Engineer: The target is a DUF3572 domain-containing protein from Hyphomicrobiales: MKDITRPTSRTAGATKSTPDAETLAVSALSFIASDPVLMPRFLAMSGIEASDIRRAAAEPGFLAGVLNFLLAHEPSLMAFCEATGSDPAQVGRAAQMLPGGDGSFDRST

The starting nanobody, numbered sequentially along its chain, is: DVQLQESGGGLVQAGGSLRLSCAASGSTDDIFLRGWWRQAPGKEREFVARIYFDGSAGLADSVKGRFTISIDSAENTLALQMNRLKPEDTAVYYCFAIGLGLYWGQGTQVTVSS

The predicted pose of the binder on its target:
Amino acid sequence: MKDITRPTSRTAGATKSTPDAETLAVSALSFIASDPVLMPRFLAMSGIEASDIRRAAAEPGFLAGVLNFLLAHEPSLMAFCEATGSDPAQVGRAAQMLPGGDGSFDRST
Amino acid sequence: DVQLQESGGGLVQAGGSLRLSCAASGSTDDIFLRGWWRQAPGKEREFVARIYFDGSAGLADSVKGRFTISIDSAENTLALQMNRLKPEDTAVYYCFAIGLGLYWGQGTQVTVSS
């Protein structure tokens, strides 16, 4: 098994099979949670107390926030994309498709 | 500090059902998301389903209407009910949990014969 700690996708967003936005967001969350530096940083930047993580994660916009965290830091975004075979444009589109993503999910937020 | 153990895999005929379980032990108070990934021979790992602490579930399109994900909070056990199984569902199924860290089970084999 090549990467037991996270899913792996093939390269480039013009593929014959593109993960849906939620699948990509769960992959991104797994990537962040596997890194002892990124997870605390994500919580700090999102204003989430560790003791309140369960409630915060259930809020609309949590998964879009995960993707937006990566999008705001290019080295982490590129590392995630390499690990999963996705590209930055795919991540950006997924963030916009999820609830609360930059206020552009469907037609409004 | 979190251990996950899968069970319930096996061989089943197409059209049949299986129920996978994933027992969690250790420090699980921060776990907010649990779910399943699967990997078929020679294929990339595929997302199957996830469930939040509040019970809100999401499933991959390939399994919607056939699979159901649930949590038994009293036993700290995640379940995946798999109905109307197809040969394409043959894979090793991995339980995962996310909190302040990421945790994986070791996998359980599901084989669906035609």

Analyst: All structures and effects on binding here are computed estimates, untested by experiment.

Engineer: What does D29N+F32Q do in the nanobody's CDR1?

Analyst: The modelled interface deteriorates sharply, and the variant cannot be placed reliably. D29 hydrogen-bonds to target R54 through a backbone contact, while F32 nestles among target L29, I53, R54, A57 and F62. Glutamine probably suits that largely hydrophobic hollow poorly, though neither mutation is tested alone.

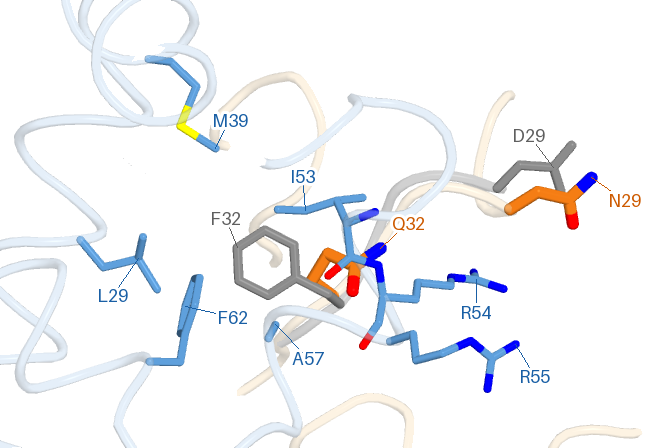
D29N+F32Q laid onto the earlier pose near target L29, I53, R54 and F62, with old side chains gray, new ones orange and target residues blue. The close-ups each come from a single predicted structure, whose polar contacts are dashed; some don't hold up in repeat predictions, and the text doesn't count them.

Engineer: What about L100R+G101N in CDR3?

Analyst: The pair is predicted to impair binding. L100 rests against target A50, whereas arginine only grazes A33, M39 and A50, nonpolar neighbors that offer its charge no partner. Binder position 101 just brushes target A33 either way.

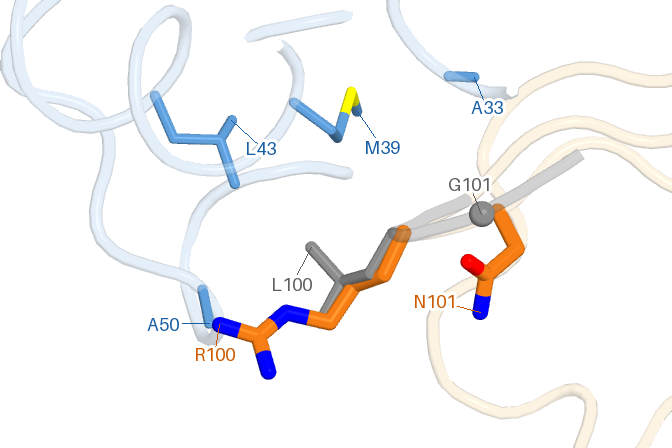
L100R+G101N beside target A33, M39, L43 and A50.

Engineer: And S56R+G101Q, in CDR2 and CDR3?

Analyst: The modelled interface improves, making this the current lead. S56 has no lasting contact, but arginine reaches just to target A57 and A58. Q101 skims target A33, as glycine does. Binder L100 gains packing on target I53, while Y52 loosens from target A57. These small shifts don't clearly explain the gain.

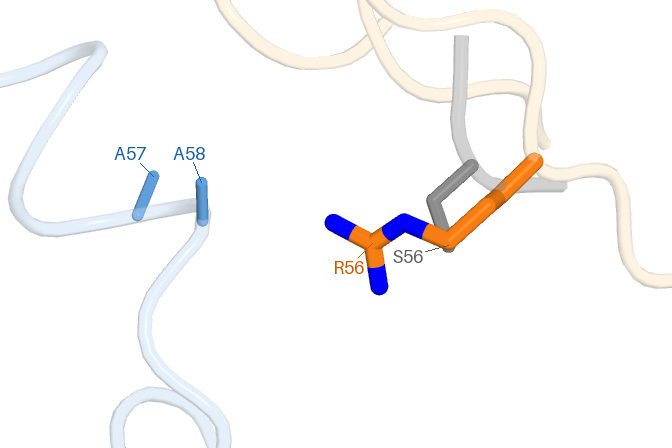
S56R beside target A57 and A58.

Engineer: With those carried forward, how does F53T+I98Q fare?

Analyst: It is far less likely to bind, by the model, with no trustworthy pose. In the current lead, F53 of CDR2 lies against target R54, and I98 of CDR3 against target L29 and S30. Both replacements are more polar, so lost hydrophobic packing is a plausible cause.

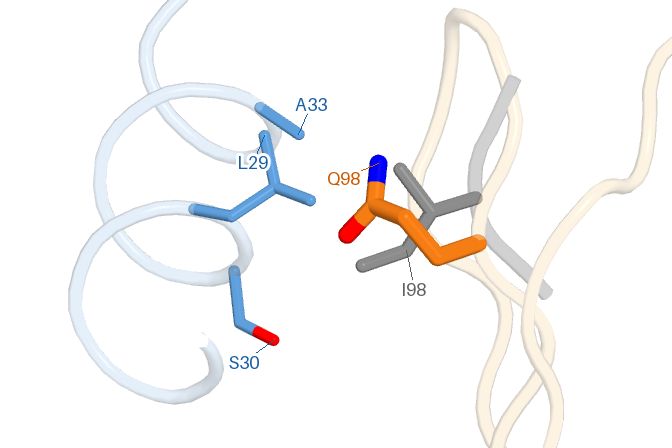
I98Q beside target L29, S30 and A33.

Engineer: What happens with F32W+Y52D, in CDR1 and CDR2?

Analyst: Binding is predicted to be severely impaired, and the model settles on no dependable arrangement. Tryptophan may be too large for the hollow F32 fills. Aspartate puts a charge where Y52 lightly touches the nonpolar target residues A57 and L63. Either could be responsible.

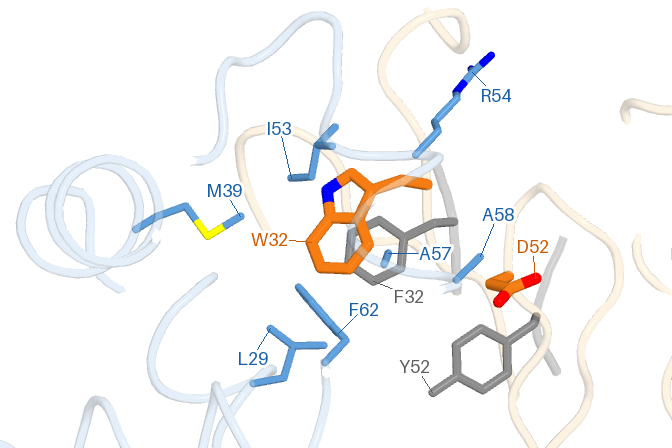
F32W+Y52D near target L29, I53, R54, A57 and F62.

Engineer: What does L33F do alone in CDR1?

Analyst: The modelled interface deteriorates. Leucine packs against target V26, and phenylalanine adds L29 and L63. Binder R34 also ends up away from the like charge of target R54. Both changes look helpful, so the contacts don't explain the result, although the rigid ring may fit awkwardly.

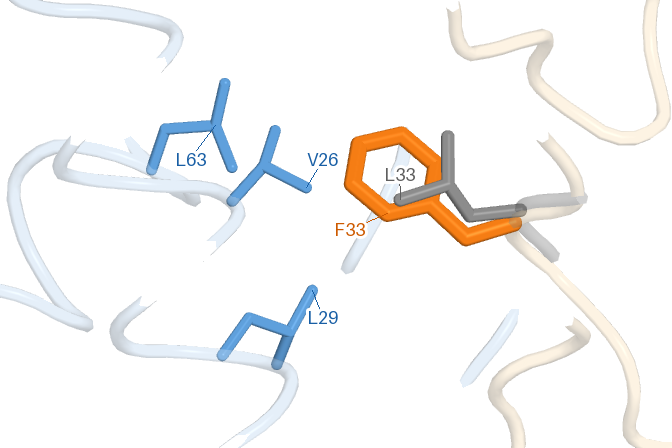
L33F beside target V26, L29 and L63.

Engineer: Next is Y52R+L100Q.

Analyst: By the model, that variant is much less likely to bind. R52 trades tyrosine's faint contacts for packing on target A58 and a hydrogen bond to its backbone. Q100 gives up leucine's packing on target A50 and I53, only skirting them and M39. The new bond apparently cannot offset placing polar groups at two hydrophobic sites.

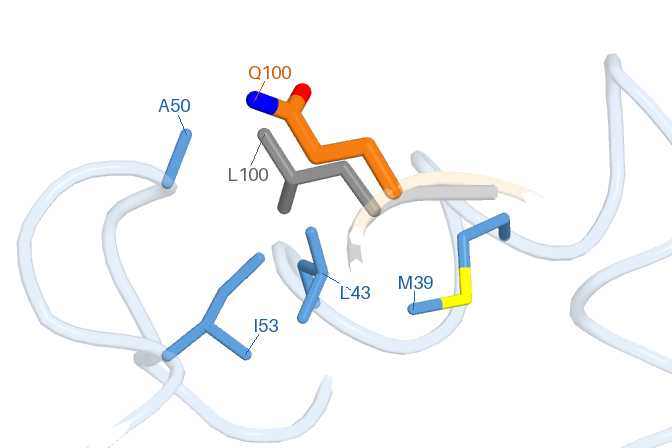
L100Q beside target M39, L43, A50 and I53.

Engineer: How about I31V+I98F, in CDR1 and CDR3?

Analyst: The modelled interface deteriorates badly, leaving the pose uncertain. I31 makes a backbone hydrogen bond with target R54, which valine could in principle keep. That casts suspicion on the bulky ring at 98, where isoleucine fits against target L29 and S30, but the pair cannot settle it.

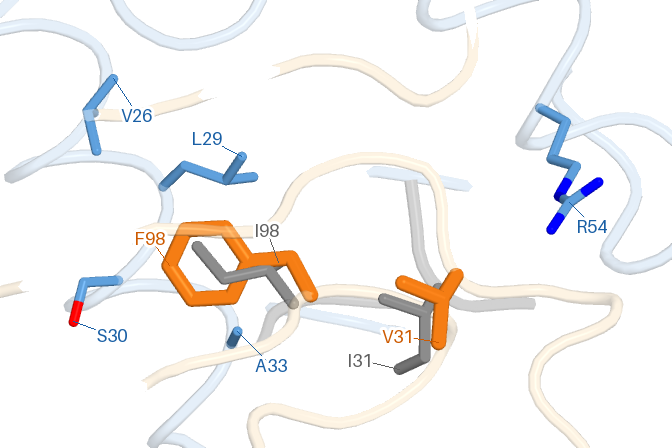
I31V+I98F near target V26, L29, S30, A33 and R54.

Engineer: And R50T+I98L, in CDR2 and CDR3?

Analyst: Together they are predicted to impair binding greatly. R50 forms a salt bridge with target E22, while the short, neutral threonine makes no stable contact. L98 keeps target L29 but exchanges S30 for A33, and binder L102 loses its backbone hydrogen bond to target A33. Both the missing charge pair and the altered CDR3 fit may matter.

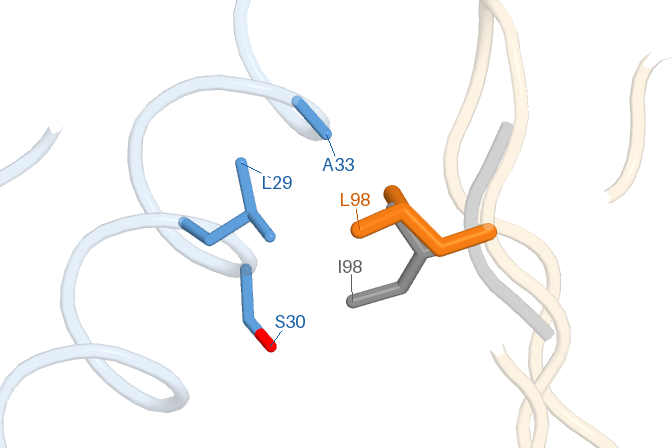
I98L beside target L29, S30 and A33.

Engineer: What comes of L100D+Q101G in CDR3?

Analyst: The modelled interface deteriorates markedly. Aspartate abandons leucine's packing on target A50 and I53 and merely grazes M39, plausibly because its charge prefers water. Restoring glycine at 101 leaves the faint contact with target A33 unchanged. Binder F32 picks up target M39 and Y52 regains target A57, without rescuing the design.

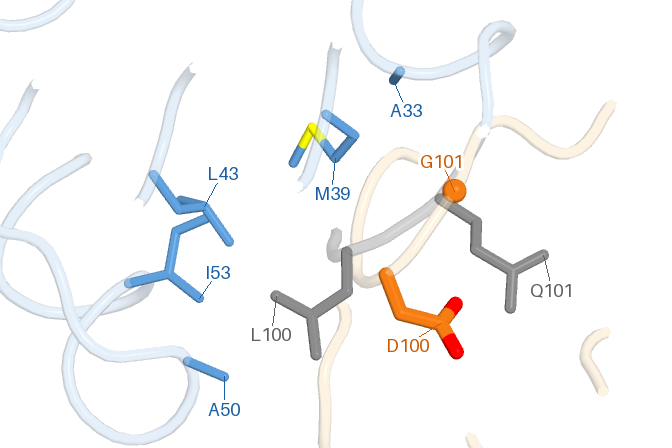
L100D+Q101G beside target A33, M39, A50 and I53.

Engineer: What about L33V+L100R?

Analyst: This is far less likely to bind, by the model. The shorter V33 loses target V26 and hardly reaches L29, and R100 again sits loosely by target A33, M39 and A50. Binder F32 gains target M39, R56 bonds to the target backbone at A57, and R34 parts from target R54, yet the thinner hydrophobic packing seems to count for more.

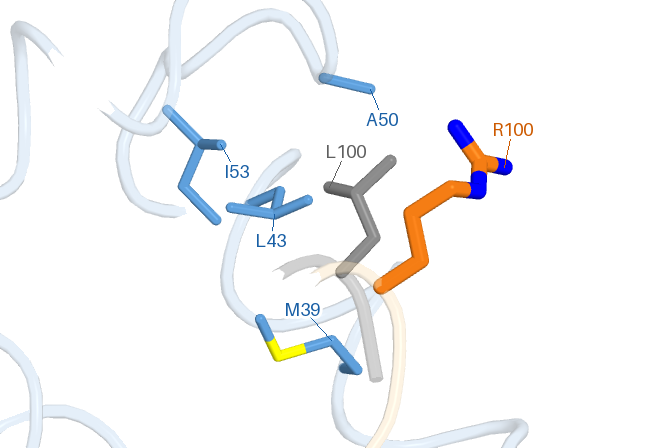
L100R beside target M39, L43, A50 and I53.

Engineer: How does F53D+Q101F turn out?

Analyst: It is predicted to impair binding substantially. D53 replaces the ring's packing on target R54 with a salt bridge, but binder T28 and D29 lose their backbone hydrogen bonds to that arginine. The new charge pair may disrupt CDR1's hold on it. F101 still only brushes target A33, and neither R50's new packing on target V26 nor R34's separation from target R54 compensates.

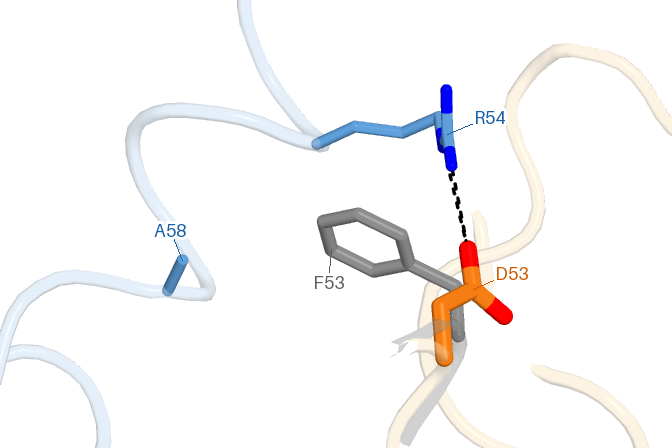
F53D beside target R54 and A58.

Engineer: And F96L+L102I in CDR3?

Analyst: The modelled interface deteriorates. F96 packs against target V26, which the smaller leucine no longer holds. I102 keeps the packing on target S30, A33 and S34 but loses the backbone hydrogen bond with A33, perhaps because branching near the backbone restricts the loop. Binder R34 again parts from target R54, without saving the variant.

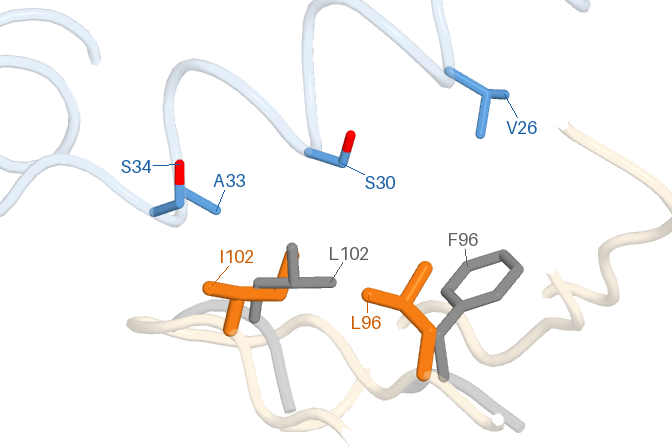
F96L+L102I beside target V26, S30, A33 and S34.

Engineer: What does Y52F do alone in CDR2?

Analyst: It is predicted to improve binding and becomes the current lead. Tyrosine only skims target A57 and L63, whereas phenylalanine packs against both and F62. Removing the hydroxyl probably lets the ring settle into this nonpolar patch. Binder R50 gains packing on target V26 and R56 bonds to the backbone of target A57, though L100 lets go of target I53.

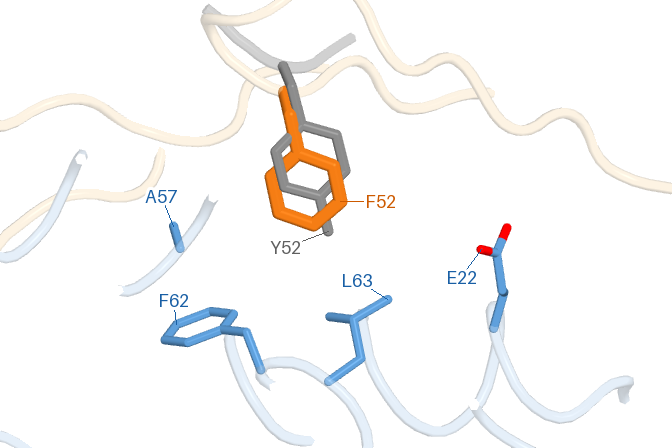
Y52F beside target E22, A57, F62 and L63.

Engineer: Building on that, what about L33M+G58L, in CDR1 and CDR2?

Analyst: The modelled interface improves, and both mutations join the current lead. L33 by now scarcely touches target L29, while methionine packs against V26 and L29, perhaps because a flexible chain adapts better than a ring and reaches farther than valine. G58 only grazes target E22, and leucine adds a side chain that rests on P19 and E22. The credit cannot be divided between them.

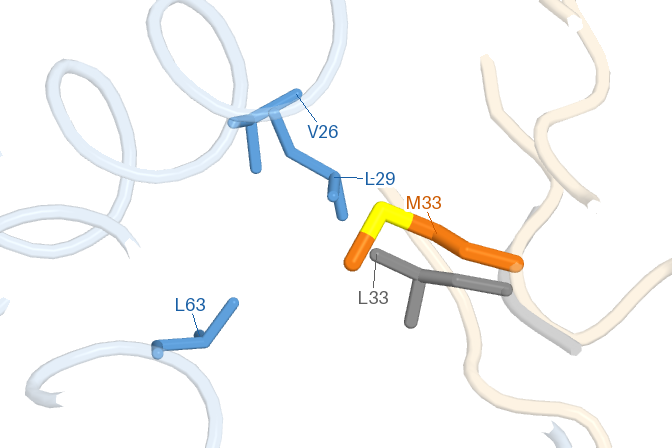
L33M beside target V26, L29 and L63.

Engineer: What follows from F52V?

Analyst: The nanobody is less likely to bind, by the model. Valine loses the ring's packing on target A57 and L63, suggesting that this site needs reach as well as hydrophobicity. The pose shifts: binder W37 meets target S27 and F53 meets target A58, but F96 leaves target V26 and R56 loses its hydrogen bond to target A57.

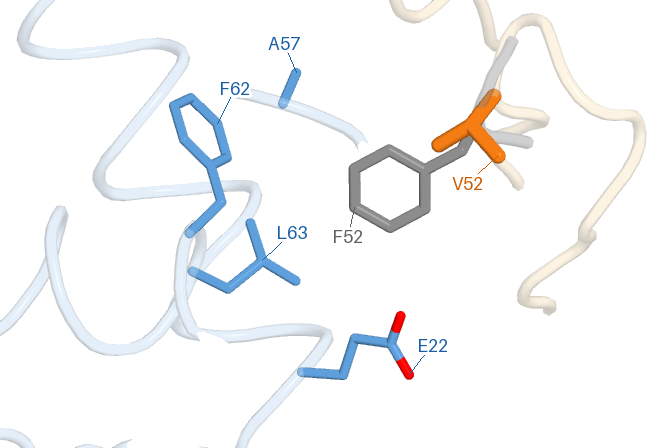
F52V beside target E22, A57, F62 and L63.

Engineer: And F52E+L102P?

Analyst: The modelled interface deteriorates drastically, with no reliable pose. Glutamate brings a charge to the nonpolar patch F52 covers. L102 lies along target S30, A33 and S34 and shares a backbone hydrogen bond with A33. Proline lacks an amide hydrogen and constrains the loop, so it could disturb both the bond and the packing.

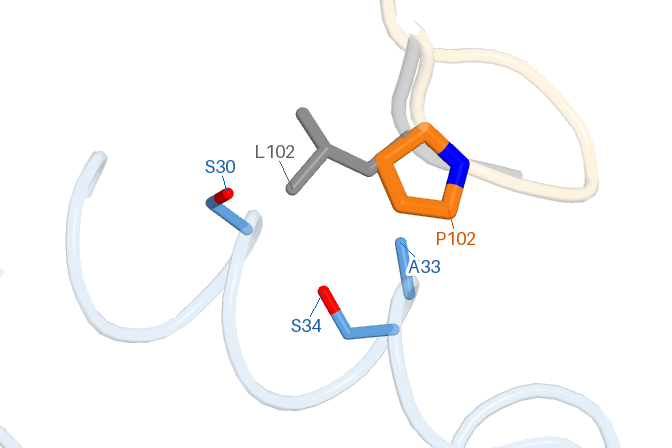
L102P beside target S30, A33 and S34.

Engineer: How does L100D+L102R fare in CDR3?

Analyst: The pair is predicted to impair binding heavily. R102 preserves leucine's contacts and adds a hydrogen bond to target S30, but D100 leaves target A50 and only brushes M39. The pose shifts, with binder W37 gaining target S27 and F96 losing target V26. Aspartate is the likelier cause, since every round that makes position 100 polar goes poorly, though always alongside another mutation.

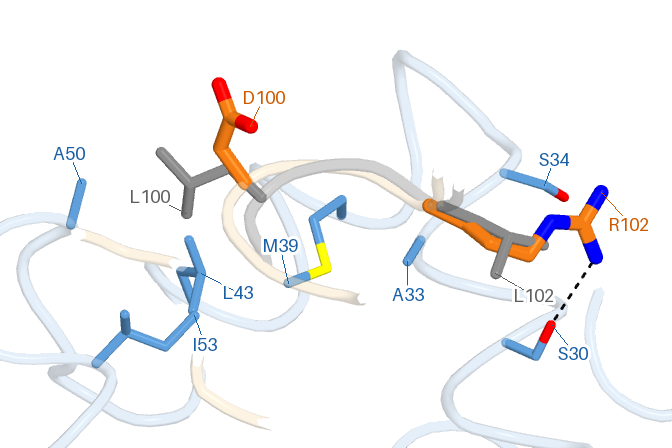
L100D+L102R near target S30, A33, S34, M39 and A50.

Engineer: Which design is best overall?

Analyst: The one carrying L33M+Y52F+S56R+G58L+G101Q. It has a confidently modelled interface and is predicted to bind far better than the start: DVQLQESGGGLVQAGGSLRLSCAASGSTDDIFMRGWWRQAPGKEREFVARIFFDGRALLADSVKGRFTISIDSAENTLALQMNRLKPEDTAVYYCFAIGLQLYWGQGTQVTVSS

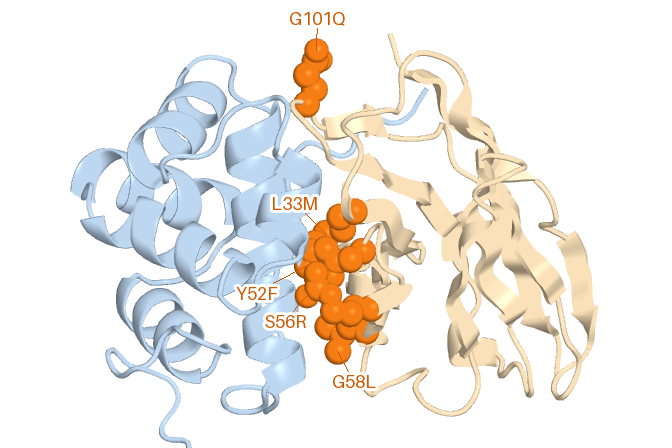
The whole final complex, with the target pale blue, the binder pale orange and side chains that differ from the start as orange spheres.

Engineer: What does this target want from a binder?

Analyst: The predictions favor well-fitted hydrophobic side chains across its helices. Binder F32 fills the hollow around target L29, I53 and F62, while M33 and F96 cover target V26. I98, L100 and L102 supply aliphatic packing on target L29, S30, A33, S34 and A50, and L58 meets target P19 and E22. The clearest evidence is at binder position 52, where phenylalanine beats both tyrosine and valine against target A57 and L63.

They also favor keeping the polar anchors: binder R50 paired with target E22, backbone hydrogen bonds from T28, D29 and I31 to target R54 with F53 packed alongside, and bonds from R56 and L102 to the target backbone at A57 and A33.

The changes to avoid, by the model, are a ring at binder position 33, a small side chain at 52 and, on evidence from paired mutations, polar or charged residues at 52, 53 and 100 or replacements for F32 and I98. A new hydrogen bond or salt bridge does not rescue variants here that give up hydrophobic packing.